Mutating an antibody against a helical patch of SlyA

A proline set within a helix, its ring offering a small nonpolar surface among charged and polar neighbours, was the most distinctive residue of this site on SlyA, a transcriptional regulator from Clostridium. The binder was an antibody Fv. Every structure and effect on binding described here came from a computational prediction, plausible perhaps, but never measured.

Target sequence: MFESYDQDIGMLTNKISKKLIYYVNSNLEKFNLTTEQWVVLLNLSKQNKISQKLLAKLSGKDQSTLTRILDILERKNFIERHPSKEDRRSFAIHITETGLKITEQVIPFLDELFNNLLEDISYEKLKIYNEVLLKIDNNINKLQ

Starting antibody: VH: QVQLQESGPGLVKPSETLSLTCTVSGFFHGFSYFHWVRQAPGKGLEWLGVINIDGRTYYNTPFTSRLTISVDTSKNQFSLKLSSVTAADTAVYYCARSNGTYIQHWGQGTLVTVSS VL: EIVLTQSPDFQSVTPKEKVTITCRASQSIIDFLHWYQQKPDQSPKLLIKHADTLESGIPSRFSGSGSGTDFTLTINSLEAEDAATYYCQQGVSWRLTFGQGTKLEIK

Here is the predicted structure of the unmutated complex.
Amino acid sequence: MFESYDQDIGMLTNKISKKLIYYVNSNLEKFNLTTEQWVVLLNLSKQNKISQKLLAKLSGKDQSTLTRILDILERKNFIERHPSKEDRRSFAIHITETGLKITEQVIPFLDELFNNLLEDISYEKLKIYNEVLLKIDNNINKLQ
Amino acid sequence: QVQLQESGPGLVKPSETLSLTCTVSGFFHGFSYFHWVRQAPGKGLEWLGVINIDGRTYYNTPFTSRLTISVDTSKNQFSLKLSSVTAADTAVYYCARSNGTYIQHWGQGTLVTVSS
Amino acid sequence: EIVLTQSPDFQSVTPKEKVTITCRASQSIIDFLHWYQQKPDQSPKLLIKHADTLESGIPSRFSGSGSGTDFTLTINSLEAEDAATYYCQQGVSWRLTFGQGTKLEIK
Repeated sequence: MFESYDQDIGMLTNKISKKLIYYVNSNLEKFNLTTEQWVVLLNLSKQNKISQKLLAKLSGKDQSTLTRILDILERKNFIERHPSKEDRRSFAIHITETGLKITEQVIPFLDELFNNLLEDISYEKLKIYNEVLLKIDNNINKLQ
Repeated sequence: QVQLQESGPGLVKPSETLSLTCTVSGFFHGFSYFHWVRQAPGKGLEWLGVINIDGRTYYNTPFTSRLTISVDTSKNQFSLKLSSVTAADTAVYYCARSNGTYIQHWGQGTLVTVSS
Repeated sequence: EIVLTQSPDFQSVTPKEKVTITCRASQSIIDFLHWYQQKPDQSPKLLIKHADTLESGIPSRFSGSGSGTDFTLTINSLEAEDAATYYCQQGVSWRLTFGQGTKLEIK
């Protein structure tokens, strides 16, 4: 029995999300990456040579935030910006060989990290949790 | 507790396909990785490849043309097929499970001899 | 391919001595270096993960150190049961490799 949905669902989810972000950021320091940078790099590794507009959509970021992250990733030689032949004011974002190598290292490490975090939680409960999160997201979108 | 057991023929003829199955007790929990590692008599450990629960594989470079690793989640099993074997493929074959980049759980191993 | 070179290949040791085994990687593997013990006719057993983290249930006389390319396994005050072959393994990405092994025997 819940005491309050605001406290037992809303506030708790926010608190745990912040803890999770701090924990993952701390563990990504050995790769010289933050969680925000990782999300962008991972999405690009899955779908290369795409526009900044599409990459912003895939990564859940506005254009100015994405530009800052792309500047950082480019300085690290993980990505390159290439002018579009069809629109010289736009860029196609490319992951480099170095960016692919770091992605290949981070993925198995994060799998290890999350396997430890999810210890003693059944796969069935994780599936239900994922479904609940997606439904809440959809309800928020309908109410806005 | 996680336990792994290799099974399959202990003798394989040259040019044929080596086929092994690993049965994992305690079910496929979490996001585990399933490995095959072999050890020729008197030699060191040689990693062959890995498969995750959704079927994605990574193979050691010398074996990419001959090796197939697969998983059957309904049977809690994963398997190895190594084609075109020679005497150099004679080894103890281990199945193993990891939750990351190090291997925590090993089967007891099964000797496979390639001989005419 | 990342090559791991262990040293020595073989060592004959007296109980209670300190033993040091090294592992050198052909390129940086950060801290993704893991150590295993294999006794005769047994499966390998994880000792140390991520260069210096002792696996649960492993005696505290085992320790590891290093990062980048140079790593060390140390056994403080060797016991007779530690006679085995020791392997390092890198897991910086999914193409895992093992060192060639270091065999320890008791004098």

The prefixes H: and L: mark the antibody's heavy and light chains, and residues without a prefix belong to the target. Numbering runs sequentially along each chain, with no antibody numbering scheme. Each variant was compared with its parent sequence, the best design up to that point.

In the starting model, H:T101 and L:W94 rested against the proline, P108. The heavy chain also met D111, E112 and N115, while the light chain reached K30, F31, Q105, F109 and E112.

The first variant was H:F31M, in CDR-H1, where the phenylalanine made a hydrogen bond to N115 through its backbone. Predicted binding hardly changed, and the mutation was not kept. Methionine made the same bond, which presumably depended little on the side chain.

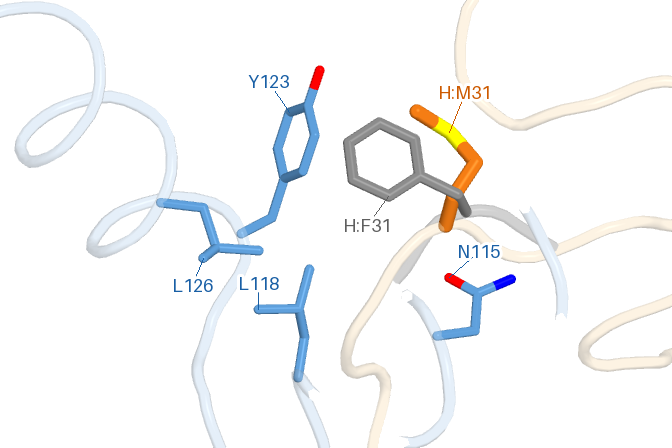
H:F31M is shown with the old side chain in gray, the new one in orange, and target residues N115, L118, Y123 and L126 in blue. Only one of the repeated predictions is pictured each time, with dashes for its possible hydrogen bonds; only those that persist from model to model count as bonds in the text.

H:Y102N replaced a CDR-H3 tyrosine that lay against E112. The modelled interaction was about as strong as before, so the parent sequence stayed. Asparagine only grazed E112, but H:F27 now met S122 and H:H29 met L118, perhaps offsetting the loss of the ring.

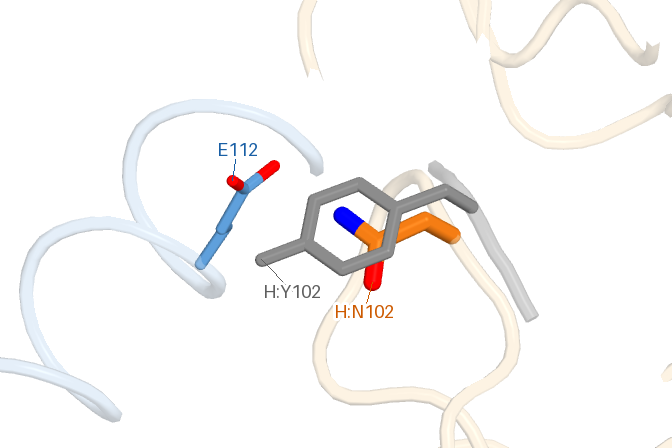
H:Y102N is shown beside target residue E112.

In the same loop, H:N99T changed an asparagine that sat against N115 and hydrogen-bonded to it through the backbone. This was expected neither to help nor to hurt, and was set aside. Threonine preserved both contacts, and the backbone of H:T101 gained a hydrogen bond to E112. One small, neutral polar residue apparently served as well as the other.

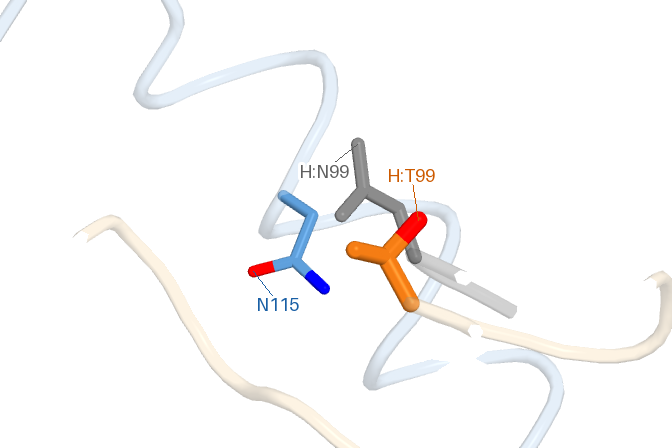
H:N99T is shown with target residue N115.

H:F31L returned to the phenylalanine whose backbone bonded to N115. The modelled interface was no better or worse, and phenylalanine stayed. Leucine retained the bond, and the link from the H:T101 backbone to E112 appeared again. At this stage, the position seemed to accept several large nonpolar side chains.

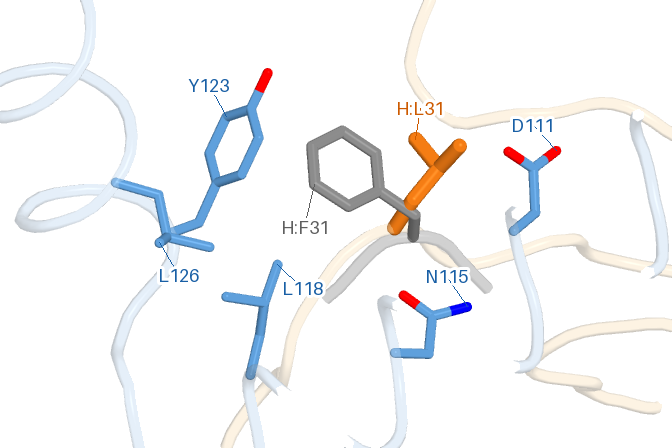
H:F31L is shown among target residues D111, N115, L118, Y123 and L126.

H:G100H put a histidine in place of a CDR-H3 glycine that only brushed P108 and E112. It was predicted to weaken binding greatly and was dropped. The antibody could no longer be placed reliably on the target, so no new contacts could be read. The loop may have lacked room for a ring, or needed a backbone shape that glycine adopts easily.

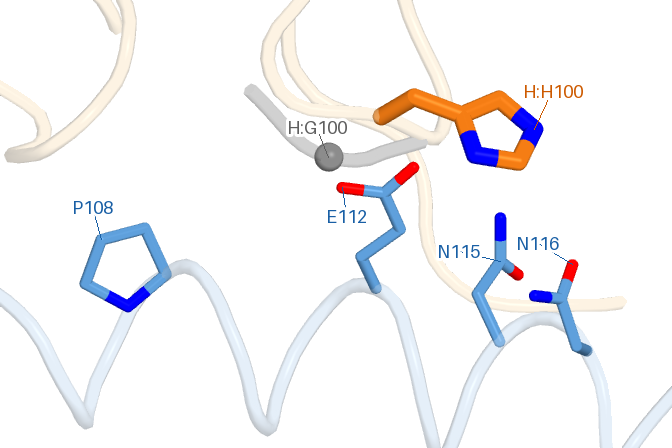
H:G100H is shown with target residues P108, E112, N115 and N116.

In CDR-L3, L:S93F exchanged a serine in faint contact with E104 for phenylalanine. The modelled interface deteriorated severely, and serine was retained. The arrangement of the complex became uncertain, leaving the cause open, though a bulky, rigid ring could have been hard to fit against the helix.

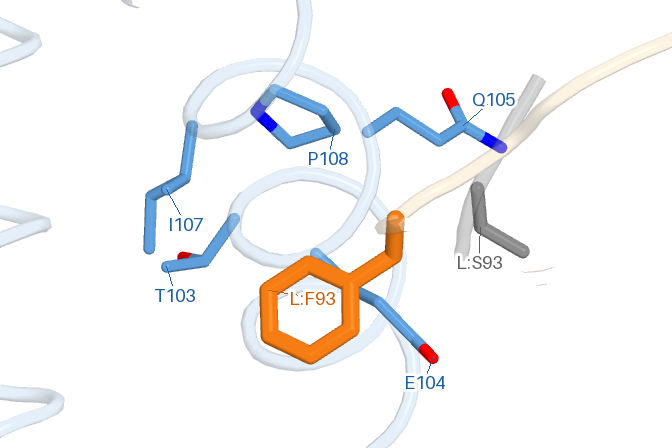
L:S93F is shown laid onto the parent's pose, near target residues E104, Q105, I107 and P108.

H:T101K substituted lysine for the CDR-H3 threonine resting on P108. The modelled interaction got much weaker, and the variant was discarded. No dependable binding geometry emerged. Although the nearby target surface was acidic, a long, charged chain was probably a poor substitute for compact threonine against the proline ring.

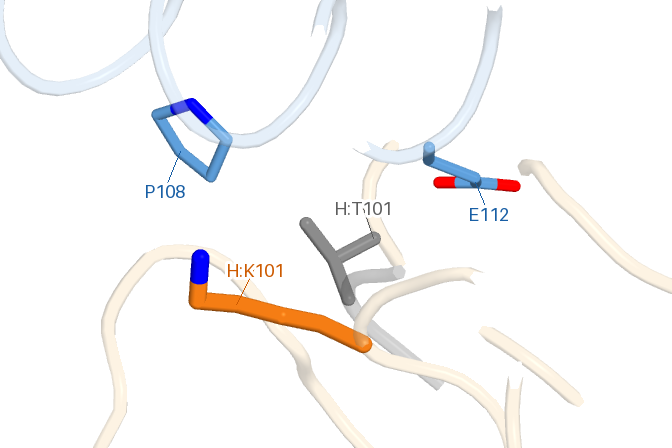
H:T101K is shown beside target residues P108 and E112.

H:G30V added a branched side chain to CDR-H1, at a glycine that scarcely reached N115. The mutation was predicted to strengthen binding, and this variant became the parent sequence. Valine settled against Y123, as did H:F27, while H:F31 now leaned on D111 and N115. A small nonpolar group suits a tyrosine ring, and this contact may have helped seat the whole loop.

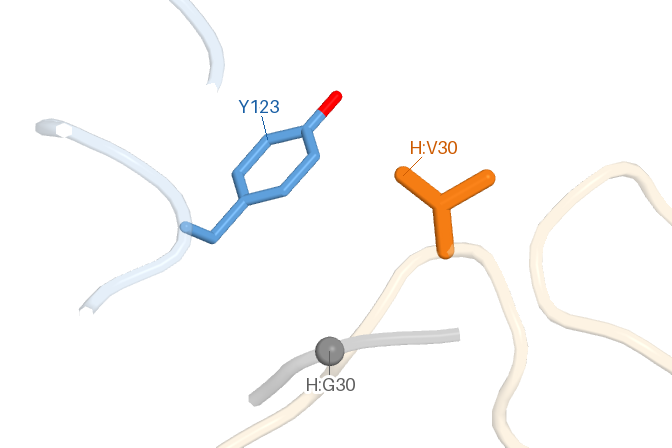
H:G30V is shown near target residue Y123, with the old binder laid onto the new pose.

L:W94F altered the CDR-L3 tryptophan that covered P108. The modelled interface improved, and the mutation was carried forward with H:G30V. Phenylalanine touched E104 and I107 as well as P108. Elsewhere H:N99 gained contact with E112, while H:T101 lost a backbone hydrogen bond to that residue. The smaller ring probably fitted more closely into the surface formed by isoleucine, proline and the carbon atoms of the glutamate side chain.

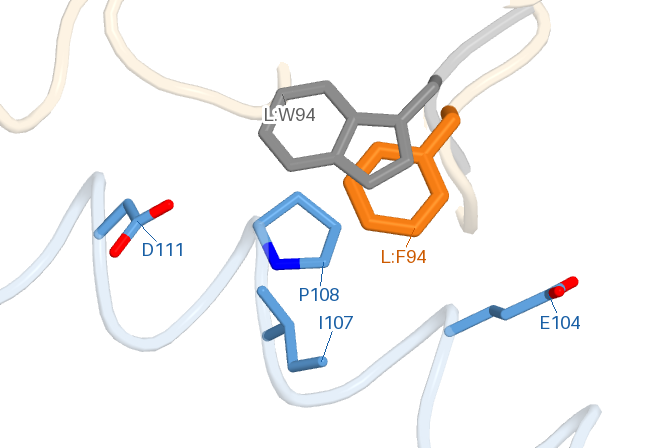
L:W94F is shown with target residues E104, I107, P108 and D111.

L:S93G removed the neighbouring serine's side chain, which by now hydrogen-bonded to the backbone of E104. Predicted binding stayed level, and the parent sequence was unchanged. Glycine only skimmed E104, Q105 and P108, and the H:T101 backbone regained its bond to E112. The serine's bond seemed either to be worth little or to be easily compensated.

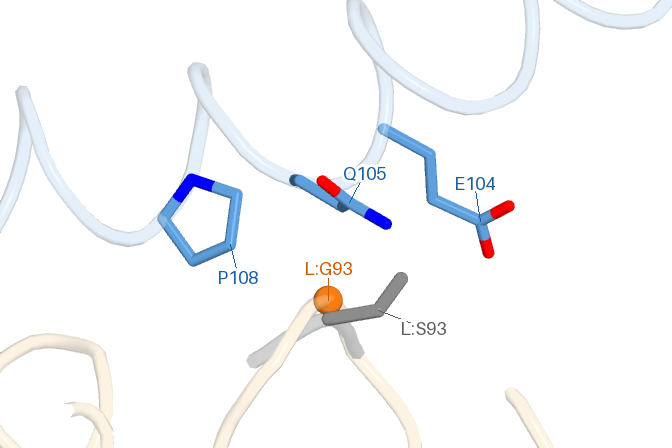
L:S93G is shown beside target residues E104, Q105 and P108.

L:V92L/L:S93G paired that removal of the serine bonded to E104 with a change to the valine lying against Q105. Together they made the modelled interaction stronger, and both entered the parent sequence. Leucine kept Q105 and also reached the target's F31, while glycine again made only light contacts. Since L:S93G alone had been neutral, the leucine's longer reach was the likely source of the gain, although it was never tried without the glycine.

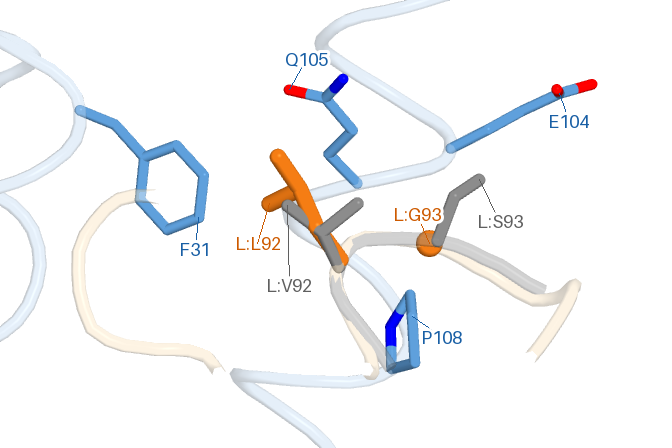
L:V92L/L:S93G is shown with target residues F31, E104, Q105 and P108.

L:G93L then placed leucine where that glycine lightly touched E104, Q105 and P108. It was expected to hurt binding, so glycine remained. The leucine pressed against E104 and Q105, and H:R97 gained a hydrogen bond to N115. However, L:L92 lost the target's F31, L:F94 lost E104, and H:Y33 lost P108. Bulk here appeared to displace useful neighbours, an explanation that also fitted the earlier result with phenylalanine.

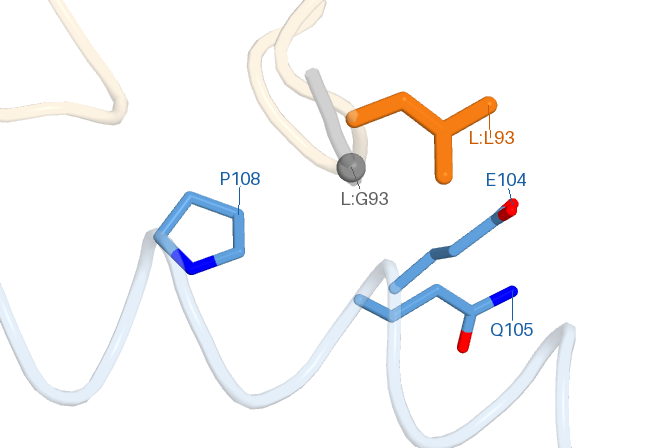
L:G93L is shown near target residues E104, Q105 and P108.

H:N99D/H:G100E introduced two acidic residues into CDR-H3. The asparagine had lain against E112 and N115, bonding to both through its backbone, and the glycine had just reached P108 and E112. The pair was predicted to weaken binding sharply and was rejected. The complex was too uncertain to assign contacts. Repulsion from D111 and E112 was plausible, as was the cost of losing glycine again, but the two mutations could not be judged separately.

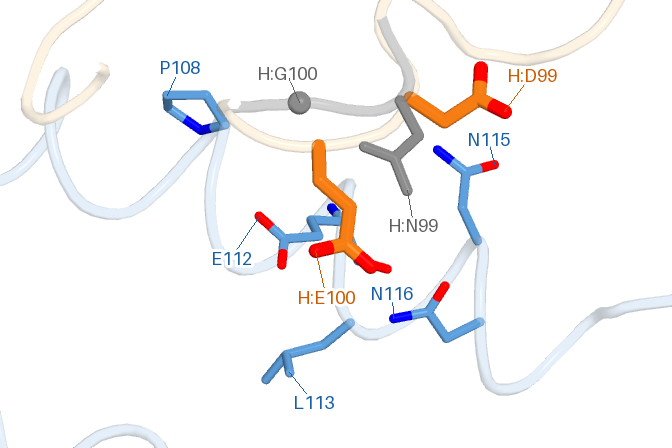
H:N99D/H:G100E is shown laid onto the parent's pose, with target residues P108, E112, L113, N115 and N116.

H:H29S changed a CDR-H1 histidine in marginal contact with N115 and L118. No clear difference in binding was predicted, and histidine stayed. Serine formed a hydrogen bond to N115, and the H:T101 backbone bonded to E112. Such bonds may have gained little because they replaced bonds to water.

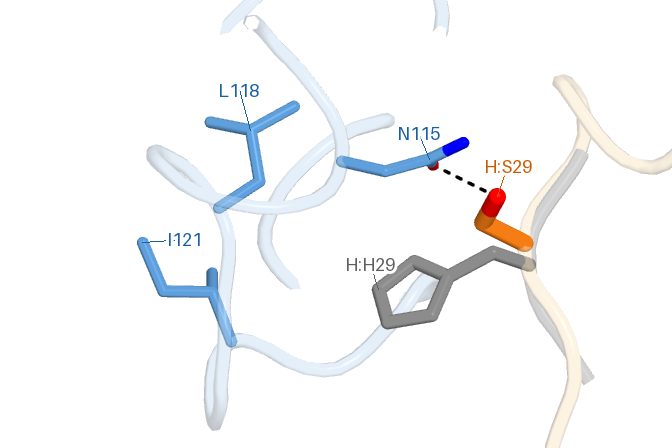
H:H29S is shown with target residues N115, L118 and I121.

In CDR-L1, L:I30L swapped the isoleucine nestled against K30 and F31 for its isomer. The modelled interface held steady, and the swap was not adopted. Leucine touched the same two residues, suggesting that the position of the branch mattered little.

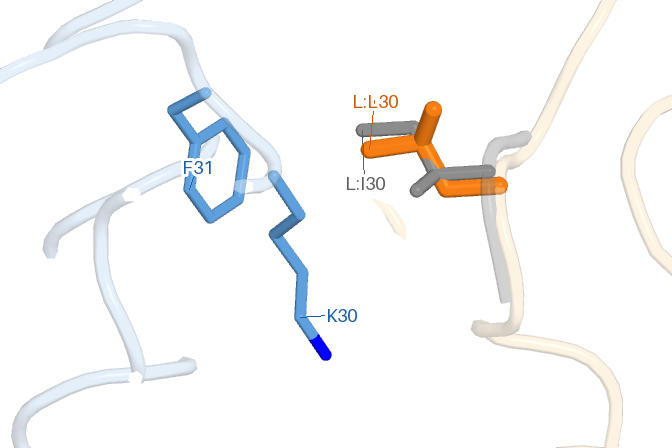
L:I30L is shown beside target residues K30 and F31.

H:H29Y/L:F32V changed both the histidine at the fringe of N115 and L118 and a CDR-L1 phenylalanine that spanned K30, F31 and F109. The modelled interaction got weaker, and neither mutation was kept. Tyrosine only grazed N115, and valine had no consistent contact with the target. L:H50 also stopped resting against E112, although the H:T101 backbone gained its bond there. Losing the aromatic ring beside two target phenylalanines seemed the likelier cause, but neither mutation was tried alone.

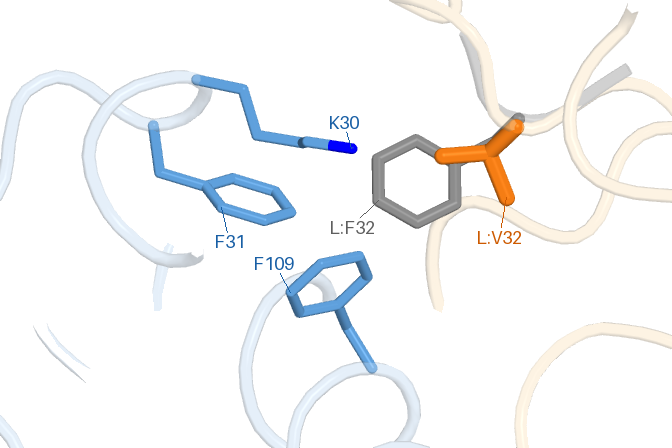
L:F32V is shown with target residues K30, F31 and F109.

The best design overall therefore carried H:G30V/L:V92L/L:S93G/L:W94F. It was predicted to bind far better than the starting antibody, and its interface was modelled with confidence.

Final antibody: VH: QVQLQESGPGLVKPSETLSLTCTVSGFFHVFSYFHWVRQAPGKGLEWLGVINIDGRTYYNTPFTSRLTISVDTSKNQFSLKLSSVTAADTAVYYCARSNGTYIQHWGQGTLVTVSS VL: EIVLTQSPDFQSVTPKEKVTITCRASQSIIDFLHWYQQKPDQSPKLLIKHADTLESGIPSRFSGSGSGTDFTLTINSLEAEDAATYYCQQGLGFRLTFGQGTKLEIK

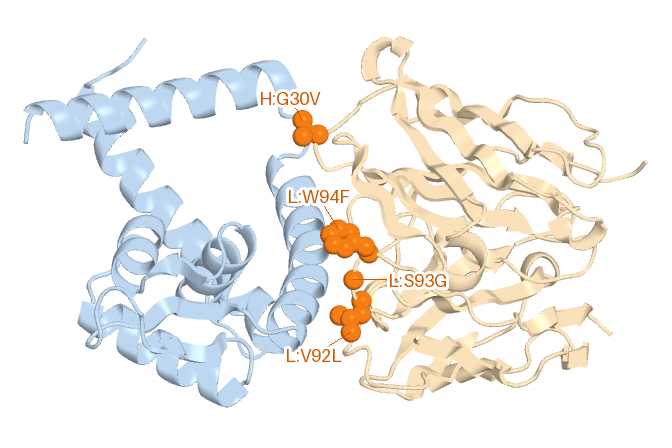
The whole final complex is shown with the target in pale blue, the binder in pale orange, and the side chains that differ from the start as orange spheres.

Taken together, the predictions favored nonpolar side chains sized to fit three patches of the target. Around P108, they preferred phenylalanine to tryptophan at L:94 and threonine to lysine at H:101, with H:Y33 also covering the proline and bonding to D111. At the target's F31 and F109, the favored design had an aromatic ring at L:32, with leucine at L:92 and isoleucine at L:30 adding contact to F31; leucine served equally well at L:30. At Y123, valine at H:30 did better than glycine.

Polar contacts completed the modelled interface. L:D31 formed a salt bridge with K30, L:H50 and H:T101 bonded to E112, and the backbone of H:N99 bonded to E112 and N115. Because H:Y33, L:D31 and L:H50 were never varied, their importance rested on the structure alone.

The predictions also favored staying small where the loops approached the helix, with glycine at H:100 and glycine or serine at L:93. They argued against bulk at either position and against lysine at H:101, and, less certainly, against adding acidic residues to CDR-H3 near E112 or removing the ring at L:32.